Designing an antibody against the IDEAL domain-containing protein of Metabacillus fastidiosus

This site asks a binder to handle mixed chemistry. A long loop interleaves acidic side chains with greasy ones and a histidine, while neighbouring strands offer backbone groups for hydrogen bonding. Covering the greasy parts can pay, but burying a polar group without a partner has a cost.

The target sequence is: MSQNFIVMKPFAHQIDCFCPDSIHAELLTINKQDIIKMTNECKFVDNNGWYSLIIINDESSFYIANEDLDMYVKQEKIISVLDIELKINYLKFSINQSLDKHDKVSFLKFTKELNDLRVFNTILNTM

The starting antibody Fv is: VH: EVQLVESGGGLVQPDGSLRLSCAVSGYNIINGLGHNWIRQTPGKGLEWVASVNSQGITYYNPSVKGRITISRDGSKNTFYLQMNSLRAEDTAVYYCAKTTVLDGSITFTVWGQGTLVTVSS VL: DIQLTQSPSSLSASVGDRVTITCRASKSLISFDINYLNWYQQKPGRAPKLLIYAASRLKSGVPSRFSGSGSGTHFTLTISSLQPEDFATYYCQQVYSSLLTFGQGTKVEIK

Backbone model:
Amino acid sequence: MSQNFIVMKPFAHQIDCFCPDSIHAELLTINKQDIIKMTNECKFVDNNGWYSLIIINDESSFYIANEDLDMYVKQEKIISVLDIELKINYLKFSINQSLDKHDKVSFLKFTKELNDLRVFNTILNTM
Amino acid sequence: EVQLVESGGGLVQPDGSLRLSCAVSGYNIINGLGHNWIRQTPGKGLEWVASVNSQGITYYNPSVKGRITISRDGSKNTFYLQMNSLRAEDTAVYYCAKTTVLDGSITFTVWGQGTLVTVSS
Amino acid sequence: DIQLTQSPSSLSASVGDRVTITCRASKSLISFDINYLNWYQQKPGRAPKLLIYAASRLKSGVPSRFSGSGSGTHFTLTISSLQPEDFATYYCQQVYSSLLTFGQGTKVEIK
């Protein structure tokens, strides 16, 4: 099953080139709210490991090292659509719990966190 | 929607100079991939002239190296082709084109309408 | 310098015909199972339009009657059933090397 990611923070990604003159080695600026779609196409590159073919914003497609994708997730630059949906559901539940317990500190914390994710609502509603 | 519009073509005398512009709308050229100039004549067909990639590195066809310079101006969202020491063989329709990477390879997916450069003999 | 030679230089065909255009490269265009060859269509007075990339991949929005095949040095563009809007000139392009080159073109005309 293909996995989609949403870009949380802007960053630049060096597109790896497999060509002899490195003419396809472009530095791509990836912006907040960009969508990354995983495909099932992959390649093993000697000394570099596994690469996956991705599509960005239904426009550009290229192979990215799986190690780089993992790094971007760990650095919180990208988040899977499933994970952001789970986070939103957790925050809604936690807000209700904090109201039930009359815990003002937690309520304000969780409400702020949920509000910070509001920018992604349009993308999530269209997926 | 992404659009590229060339301007600045016209009639020029041999050994003259001309600057072509490619105005870009629909994206910011500083955040985009590469930009290219391709020219076309009835005798030679399509000929790649120059490129500038996302990092600002420039590439030139050897046939024009030393006479032609590609550049970009992010504040005007425009890239340029400065053409010097023009010759009759530089007479062509000049297109600008946007680079897109598809399956890890360079393609030219969006082109302008073209601008005619005529070098009088 | 990589030369691309298209065959034929021109052809006449009728609506509904199957059309095949070849492109031969002076050097192999494959690296890591990627063929660095594109196909463009150009109508008179208009800019070229990308049809096929990576030798065989169909650009989004291009009709399925267009297909590309081949590898290495020999490539083919096929139109399975020619339509009135397909009368145009077709170009192959290599992007294997930094000196980008196009084939000389193949003009497809109404018979």

Every structure here is predicted, and each effect reflects how a model rates the interface, with nothing measured. Numbering runs sequentially along each chain, rather than by an antibody scheme. Antibody residues are marked heavy-chain or light-chain, and unmarked ones belong to the target. Each round makes one swap in the baseline, the best design so far.

1. Heavy-chain Ser105, in CDR-H3, only grazes His24. What does the long, positive side chain of S105R do here? Result: computed binding goes up, and the swap enters the baseline. The arginine packs against Cys19 and His24, and heavy-chain Gly34 gains a backbone hydrogen bond to Glu26, although the salt bridge from heavy-chain Lys98 to Glu59 is lost. Arginine probably fills space that serine leaves empty, with a charge suited to this acidic loop.

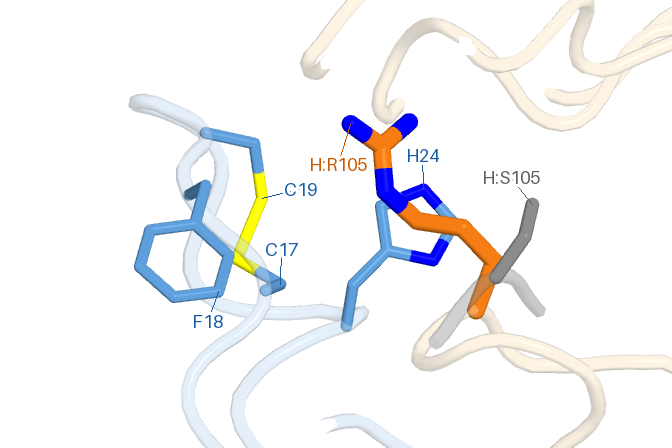
Heavy-chain S105R beside Cys17, Phe18, Cys19 and His24, with the old side chain gray, the new one orange and target residues blue. Here and below, any dashes link polar atoms that lie close in one sampled model; the text goes by what most predictions agree on, which may be fewer bonds.

2. Light-chain Ser98, in CDR-L3, rests against Asp21 and hydrogen-bonds to it through the backbone. Does removing its hydroxyl with S98A matter? Result: the design scores about level with the baseline, so serine stays. Alanine keeps both contacts and also touches Ile23, suggesting that the hydroxyl adds little.

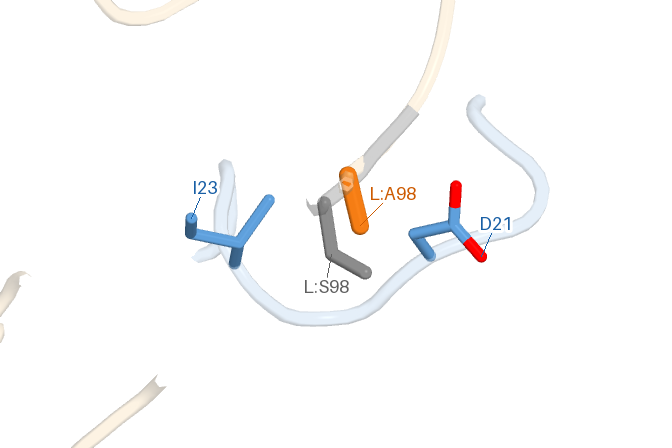
Light-chain S98A with Asp21 and Ile23.

3. What if the same light-chain serine, lying against Asp21, loses its whole side chain through S98G? Result: this version scores above the baseline and replaces it. Glycine keeps the backbone hydrogen bond to Asp21 but no longer packs against it. Since alanine brings no gain, the benefit may come from glycine's extra backbone freedom or the room it leaves.

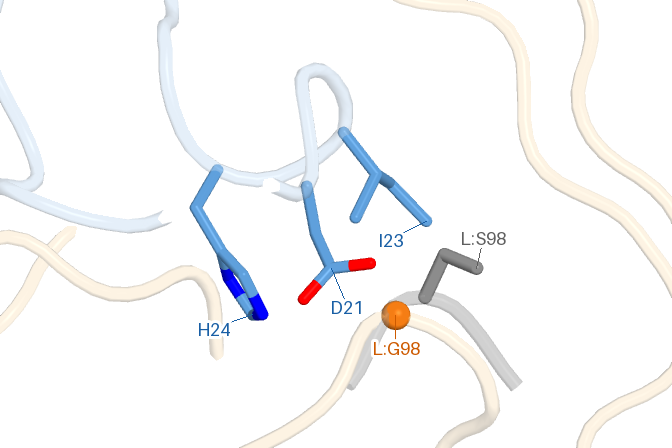
Light-chain S98G with Asp21, Ile23 and His24.

4. Light-chain Phe32, in CDR-L1, contacts Phe18, Lys43, Val45 and Tyr63, and forms a backbone hydrogen bond to Lys43. How does F32G fare? Result: computed binding goes down, and phenylalanine is retained. Glycine merely brushes Lys43, and a new hydrogen bond from heavy-chain Thr100 to Ser60 does not compensate. The ring likely earns its place by covering a largely hydrophobic patch.

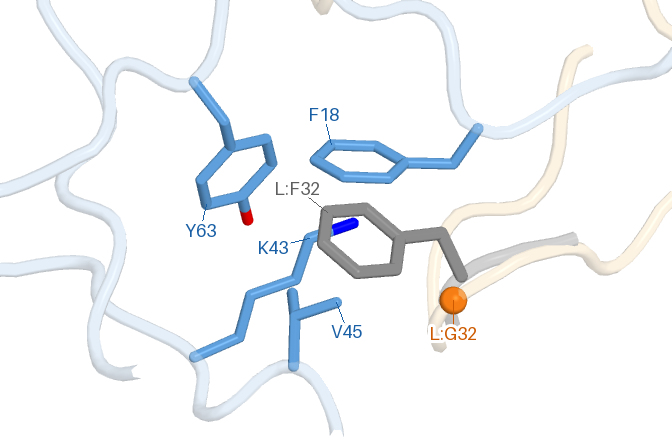
Light-chain F32G with Phe18, Lys43, Val45 and Tyr63.

5. Heavy-chain Gln55, in CDR-H2, lies against Leu27. How does Q55V, which offers that leucine a shorter, nonpolar neighbour, compare? Result: it scores far below the baseline and is dropped. Valine still meets Leu27, while heavy-chain Val101 loses contact with Glu26. These changes hardly explain so large a fall, though a side chain branched close to the backbone may strain this turn.

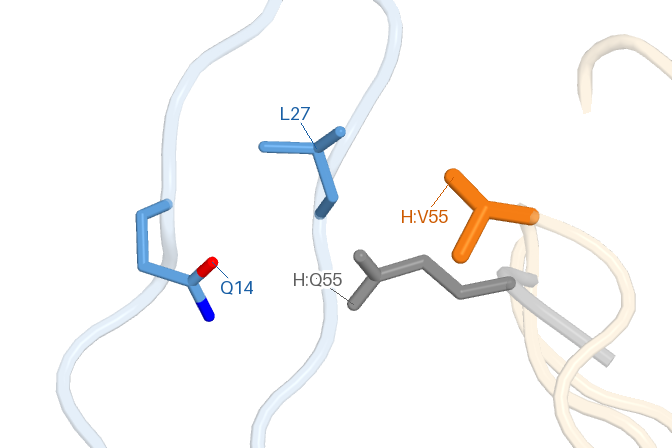
Heavy-chain Q55V with Gln14 and Leu27.

6. Heavy-chain Asn28, in CDR-H1, has no lasting contact with the target. What follows from shortening it with N28S? Result: computed binding is essentially unchanged, and asparagine remains. Serine does not reach the target either, so exchanging these small polar residues probably leaves the interface alone.

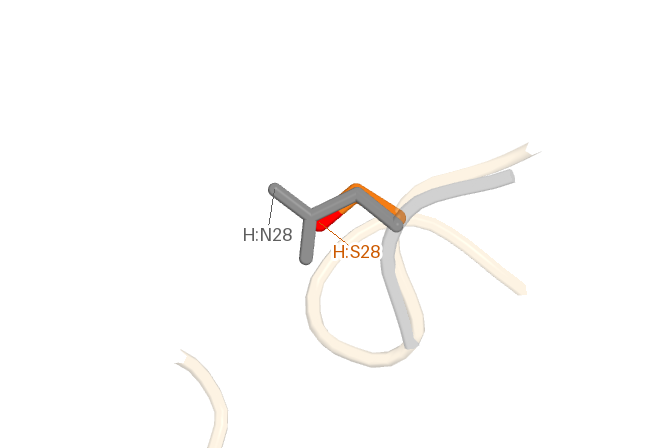
Heavy-chain N28S, with no target residue close enough to draw.

7. Heavy-chain Phe108, in CDR-H3, also makes no consistent target contact. Does the larger ring of F108W change anything? Result: the design scores on a par with the baseline, which stands. Tryptophan stays clear of the target, and light-chain Ile34 picks up a contact with Lys43 to no evident benefit. The extra bulk seems merely tolerated.

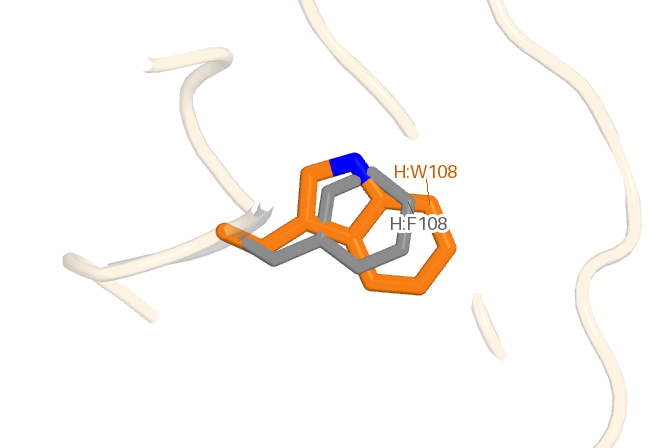
Heavy-chain F108W, with no target residue near enough to show.

8. Heavy-chain Ser51, in CDR-H2, just brushes Ile23. What happens when S51V puts a greasier side chain there? Result: computed binding goes down sharply, and the swap is discarded. Valine packs on His24, heavy-chain Trp48 shifts from Ile23 to His24, and heavy-chain Tyr59 loses its hydrogen bonds to Ser22. Valine may crowd the target loop, but the contacts alone leave the size of the drop unexplained.

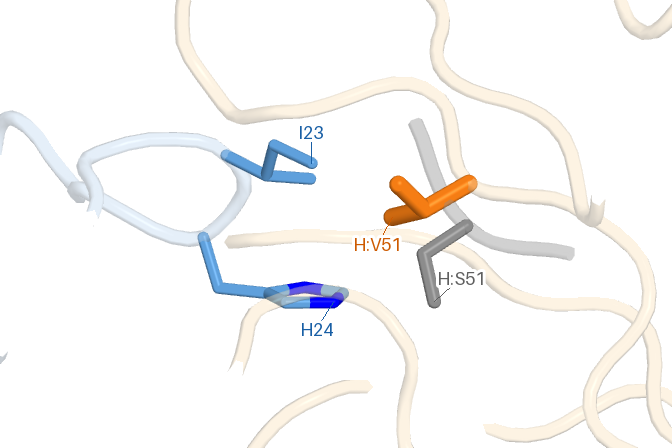
Heavy-chain S51V with Ile23 and His24.

9. Heavy-chain Asp103, in CDR-H3, hydrogen-bonds to Ser61 through both backbone and side chain. How does trading its charge for hydrocarbon with D103V turn out? Result: computed binding goes up, making this the new baseline. The backbone bonds survive and the side-chain bond goes. Valine favours strand geometry and removes a negative charge facing an acidic target, either of which could help. Heavy-chain Asn53 now bonds to the Ala25 backbone, and heavy-chain Trp48 and Tyr59 settle on His24. The Ser22 bonds vanish here too, so their loss is unlikely to explain round 8 by itself.

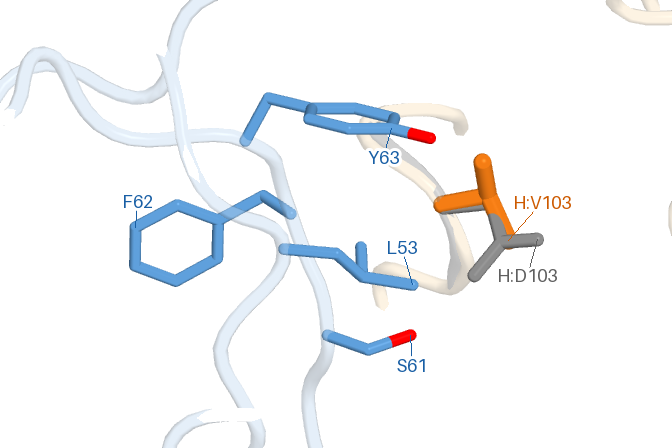
Heavy-chain D103V with Leu53, Ser61, Phe62 and Tyr63.

10. Heavy-chain Leu33, in CDR-H1, sits against Glu26 and Leu28. What does the more flexible side chain of L33M bring? Result: computed binding holds steady, so leucine stays. Methionine touches the same residues, suggesting that either nonpolar side chain can cover this spot.

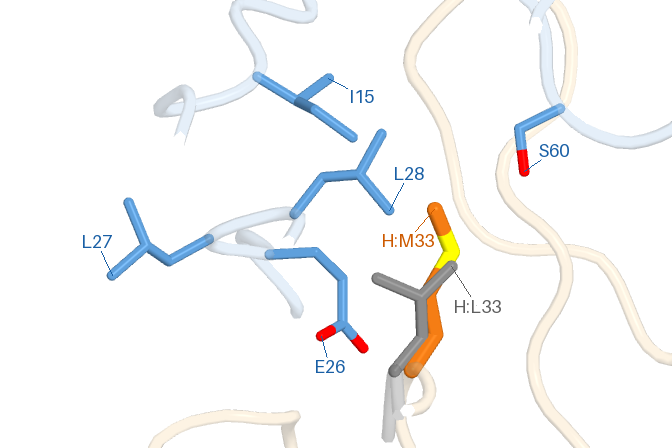
Heavy-chain L33M with Ile15, Glu26, Leu27, Leu28 and Ser60.

11. Heavy-chain Gly104, in CDR-H3, pairs backbone to backbone with Ser61. What comes of giving it a side chain through G104M? Result: the variant scores below the baseline and is set aside. The pairing disappears, and methionine makes only glancing contact with Cys17. Light-chain Ile34 and Tyr36 also stop packing on Phe18. Glycine probably allows a close approach that methionine obstructs.

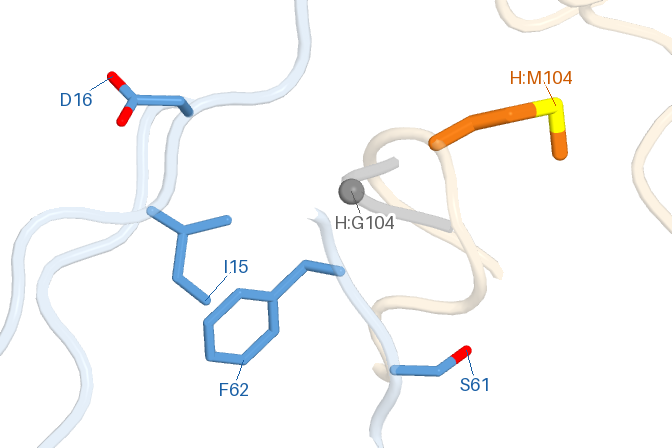
Heavy-chain G104M with Ile15, Asp16, Ser61 and Phe62.

12. Heavy-chain Val101, in CDR-H3, touches Ile15 and Glu26 and shares a backbone hydrogen bond with Ser61. How does the aromatic swap V101Y do? Result: computed binding goes down, so valine is kept. Tyrosine preserves those contacts, reaches His24 and adds hydrogen bonds to Glu26 and Ser60. However, heavy-chain Leu33 and Gly34 lose Glu26, and heavy-chain Trp48 moves off His24. The ring seems to win its contacts at its neighbours' expense.

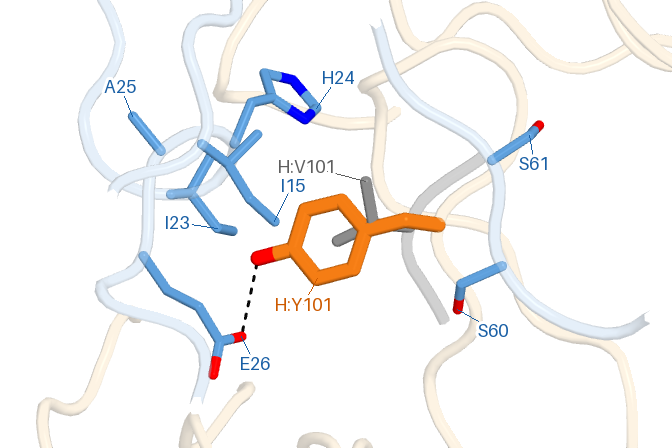
Heavy-chain V101Y with Ile15, Ile23, His24, Ala25, Glu26, Ser60 and Ser61.

13. Heavy-chain Leu102, in CDR-H3, only skims Glu59 and Ser61. How does the polar swap L102N suit these polar neighbours? Result: it scores below the baseline, and leucine remains. Asparagine skims the same residues without forming a hydrogen bond. The contacts offer no explanation, though leucine may help hold the antibody loop in shape.

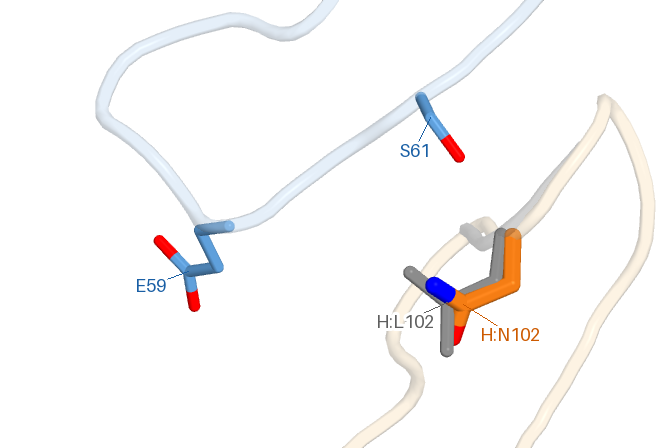
Heavy-chain L102N with Glu59 and Ser61.

14. Heavy-chain Ser54, in CDR-H2, hydrogen-bonds to Glu26 through backbone and side chain, and also to the Leu27 backbone. What happens when S54Y mounts the hydroxyl on a ring? Result: computed binding goes down steeply, and serine stays. Tyrosine bonds to Thr29 and the Leu27 backbone and packs on Leu27, but both Glu26 bonds are gone. Heavy-chain Leu33 and Gly34 lose Glu26 too. A short hydroxyl side chain likely suits this glutamate, whereas the ring pulls its network apart.

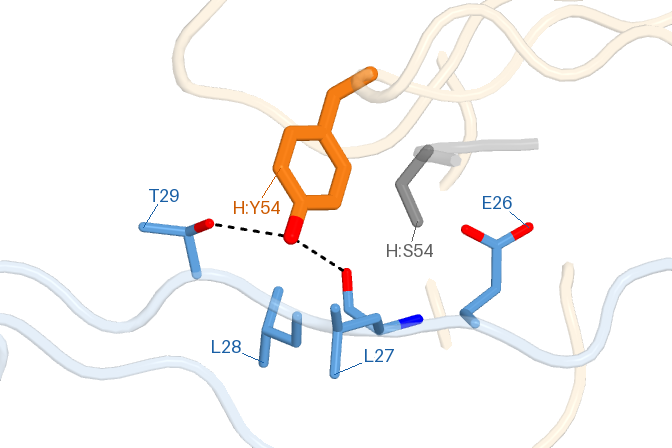
Heavy-chain S54Y with Glu26, Leu27, Leu28 and Thr29.

15. Light-chain Gly98 now makes backbone hydrogen bonds to Asp21 and His24. What does G98R achieve by placing a positive charge near the aspartate? Result: the design scores below the baseline, which keeps its glycine. Arginine lies against Ile23, forms no salt bridge and loses both backbone bonds. With glycine ahead of serine, alanine and arginine, a close backbone fit appears to matter more here than charge.

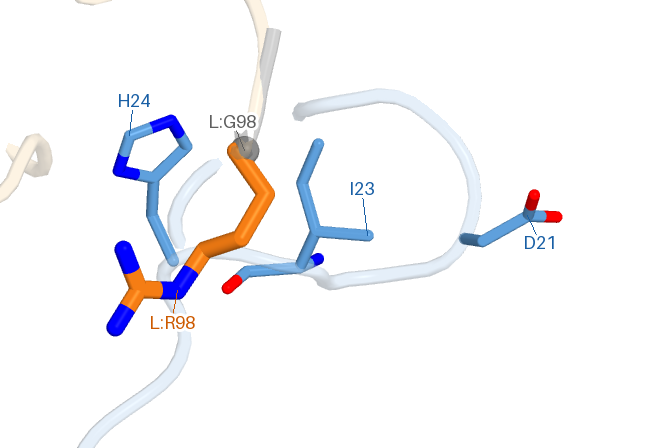
Light-chain G98R with Asp21, Ile23 and His24.

16. Heavy-chain Ile106, in CDR-H3, packs against His24. How does the smaller, polar replacement I106S compare? Result: computed binding goes down, and isoleucine is retained. Serine still touches His24 and adds a backbone hydrogen bond to it, but heavy-chain Trp48 and Tyr59 leave the histidine, the latter returning to Ser22. Isoleucine's bulk probably helps enclose the histidine ring.

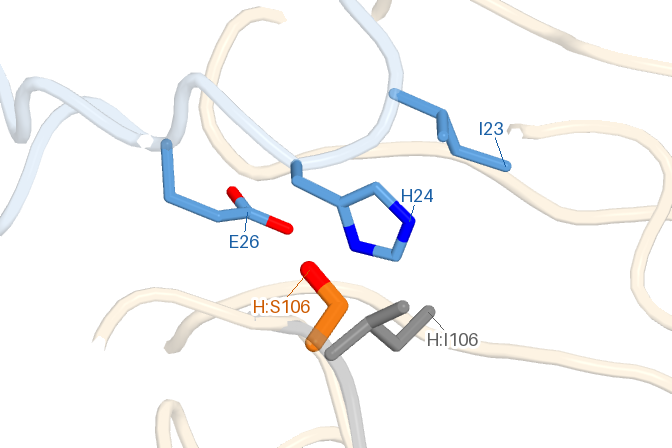
Heavy-chain I106S with Ile23, His24 and Glu26.

17. Heavy-chain Leu102 has only light contact with Glu59 and Ser61. What does removing its side chain with L102G do? Result: the variant scores below the baseline and is not adopted. Glycine just grazes Ser61, heavy-chain Val103 reaches Tyr63, and heavy-chain Val101 gains a backbone bond to Ser60 while losing Glu26. As with asparagine, a loss of support within CDR-H3 is plausible but unproven.

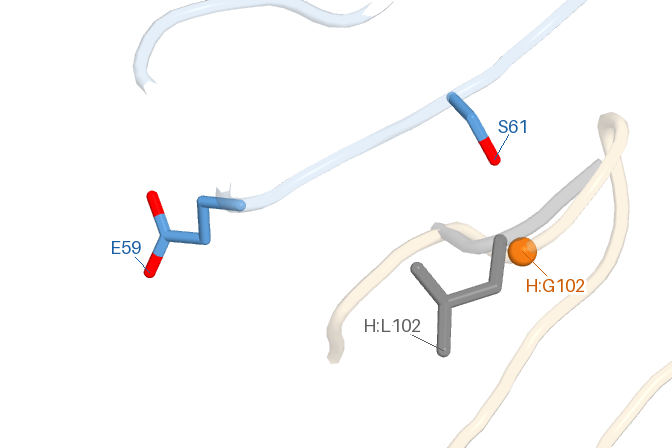
Heavy-chain L102G with Glu59 and Ser61.

The best design overall carries heavy-chain S105R and D103V with light-chain S98G. It scores far above the starting antibody, and its interface is predicted with confidence.

Its sequence is: VH: EVQLVESGGGLVQPDGSLRLSCAVSGYNIINGLGHNWIRQTPGKGLEWVASVNSQGITYYNPSVKGRITISRDGSKNTFYLQMNSLRAEDTAVYYCAKTTVLVGRITFTVWGQGTLVTVSS VL: DIQLTQSPSSLSASVGDRVTITCRASKSLISFDINYLNWYQQKPGRAPKLLIYAASRLKSGVPSRFSGSGSGTHFTLTISSLQPEDFATYYCQQVYSGLLTFGQGTKVEIK

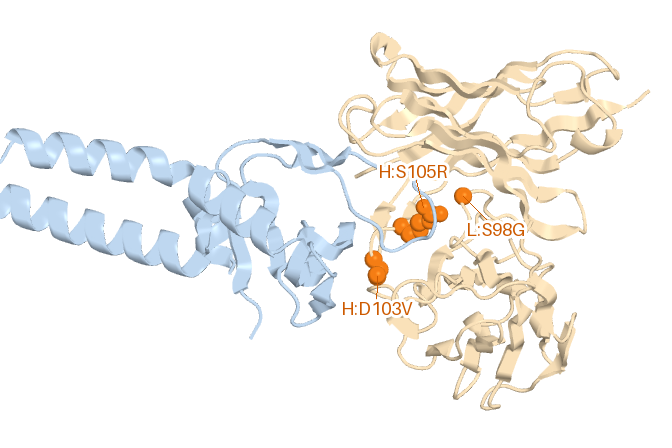
The final complex, with the target pale blue, the antibody pale orange and the side chains that differ from the start as orange spheres.

What does this target want from a binder? Along the strand at Ser61, the predictions favor backbone pairing by heavy-chain Val101, Val103 and Gly104, with leucine kept at heavy-chain position 102. At the acidic loop they favor the reach and charge of heavy-chain Arg105, which in the final model packs on Cys17 and Cys19 and forms a salt bridge with Asp21. Light-chain position 98 does best as glycine, meeting the same loop with its backbone.

The predictions also favor hydrophobic cover for His24, from heavy-chain Ile106, Trp48 and Tyr59, and an aromatic ring beside Phe18, from light-chain Phe32. Glu26 is best served by the short hydroxyl side chain of heavy-chain Ser54, with leucine or methionine at heavy-chain position 33 alongside.

The changes to avoid, by these predictions, are valine at heavy-chain positions 51 and 55, large side chains at heavy-chain positions 54, 101 and 104 or light-chain position 98, and trimming light-chain Phe32 or heavy-chain Leu102 and Ile106. At this site, an added contact can lower computed binding when it comes at the cost of those already in place.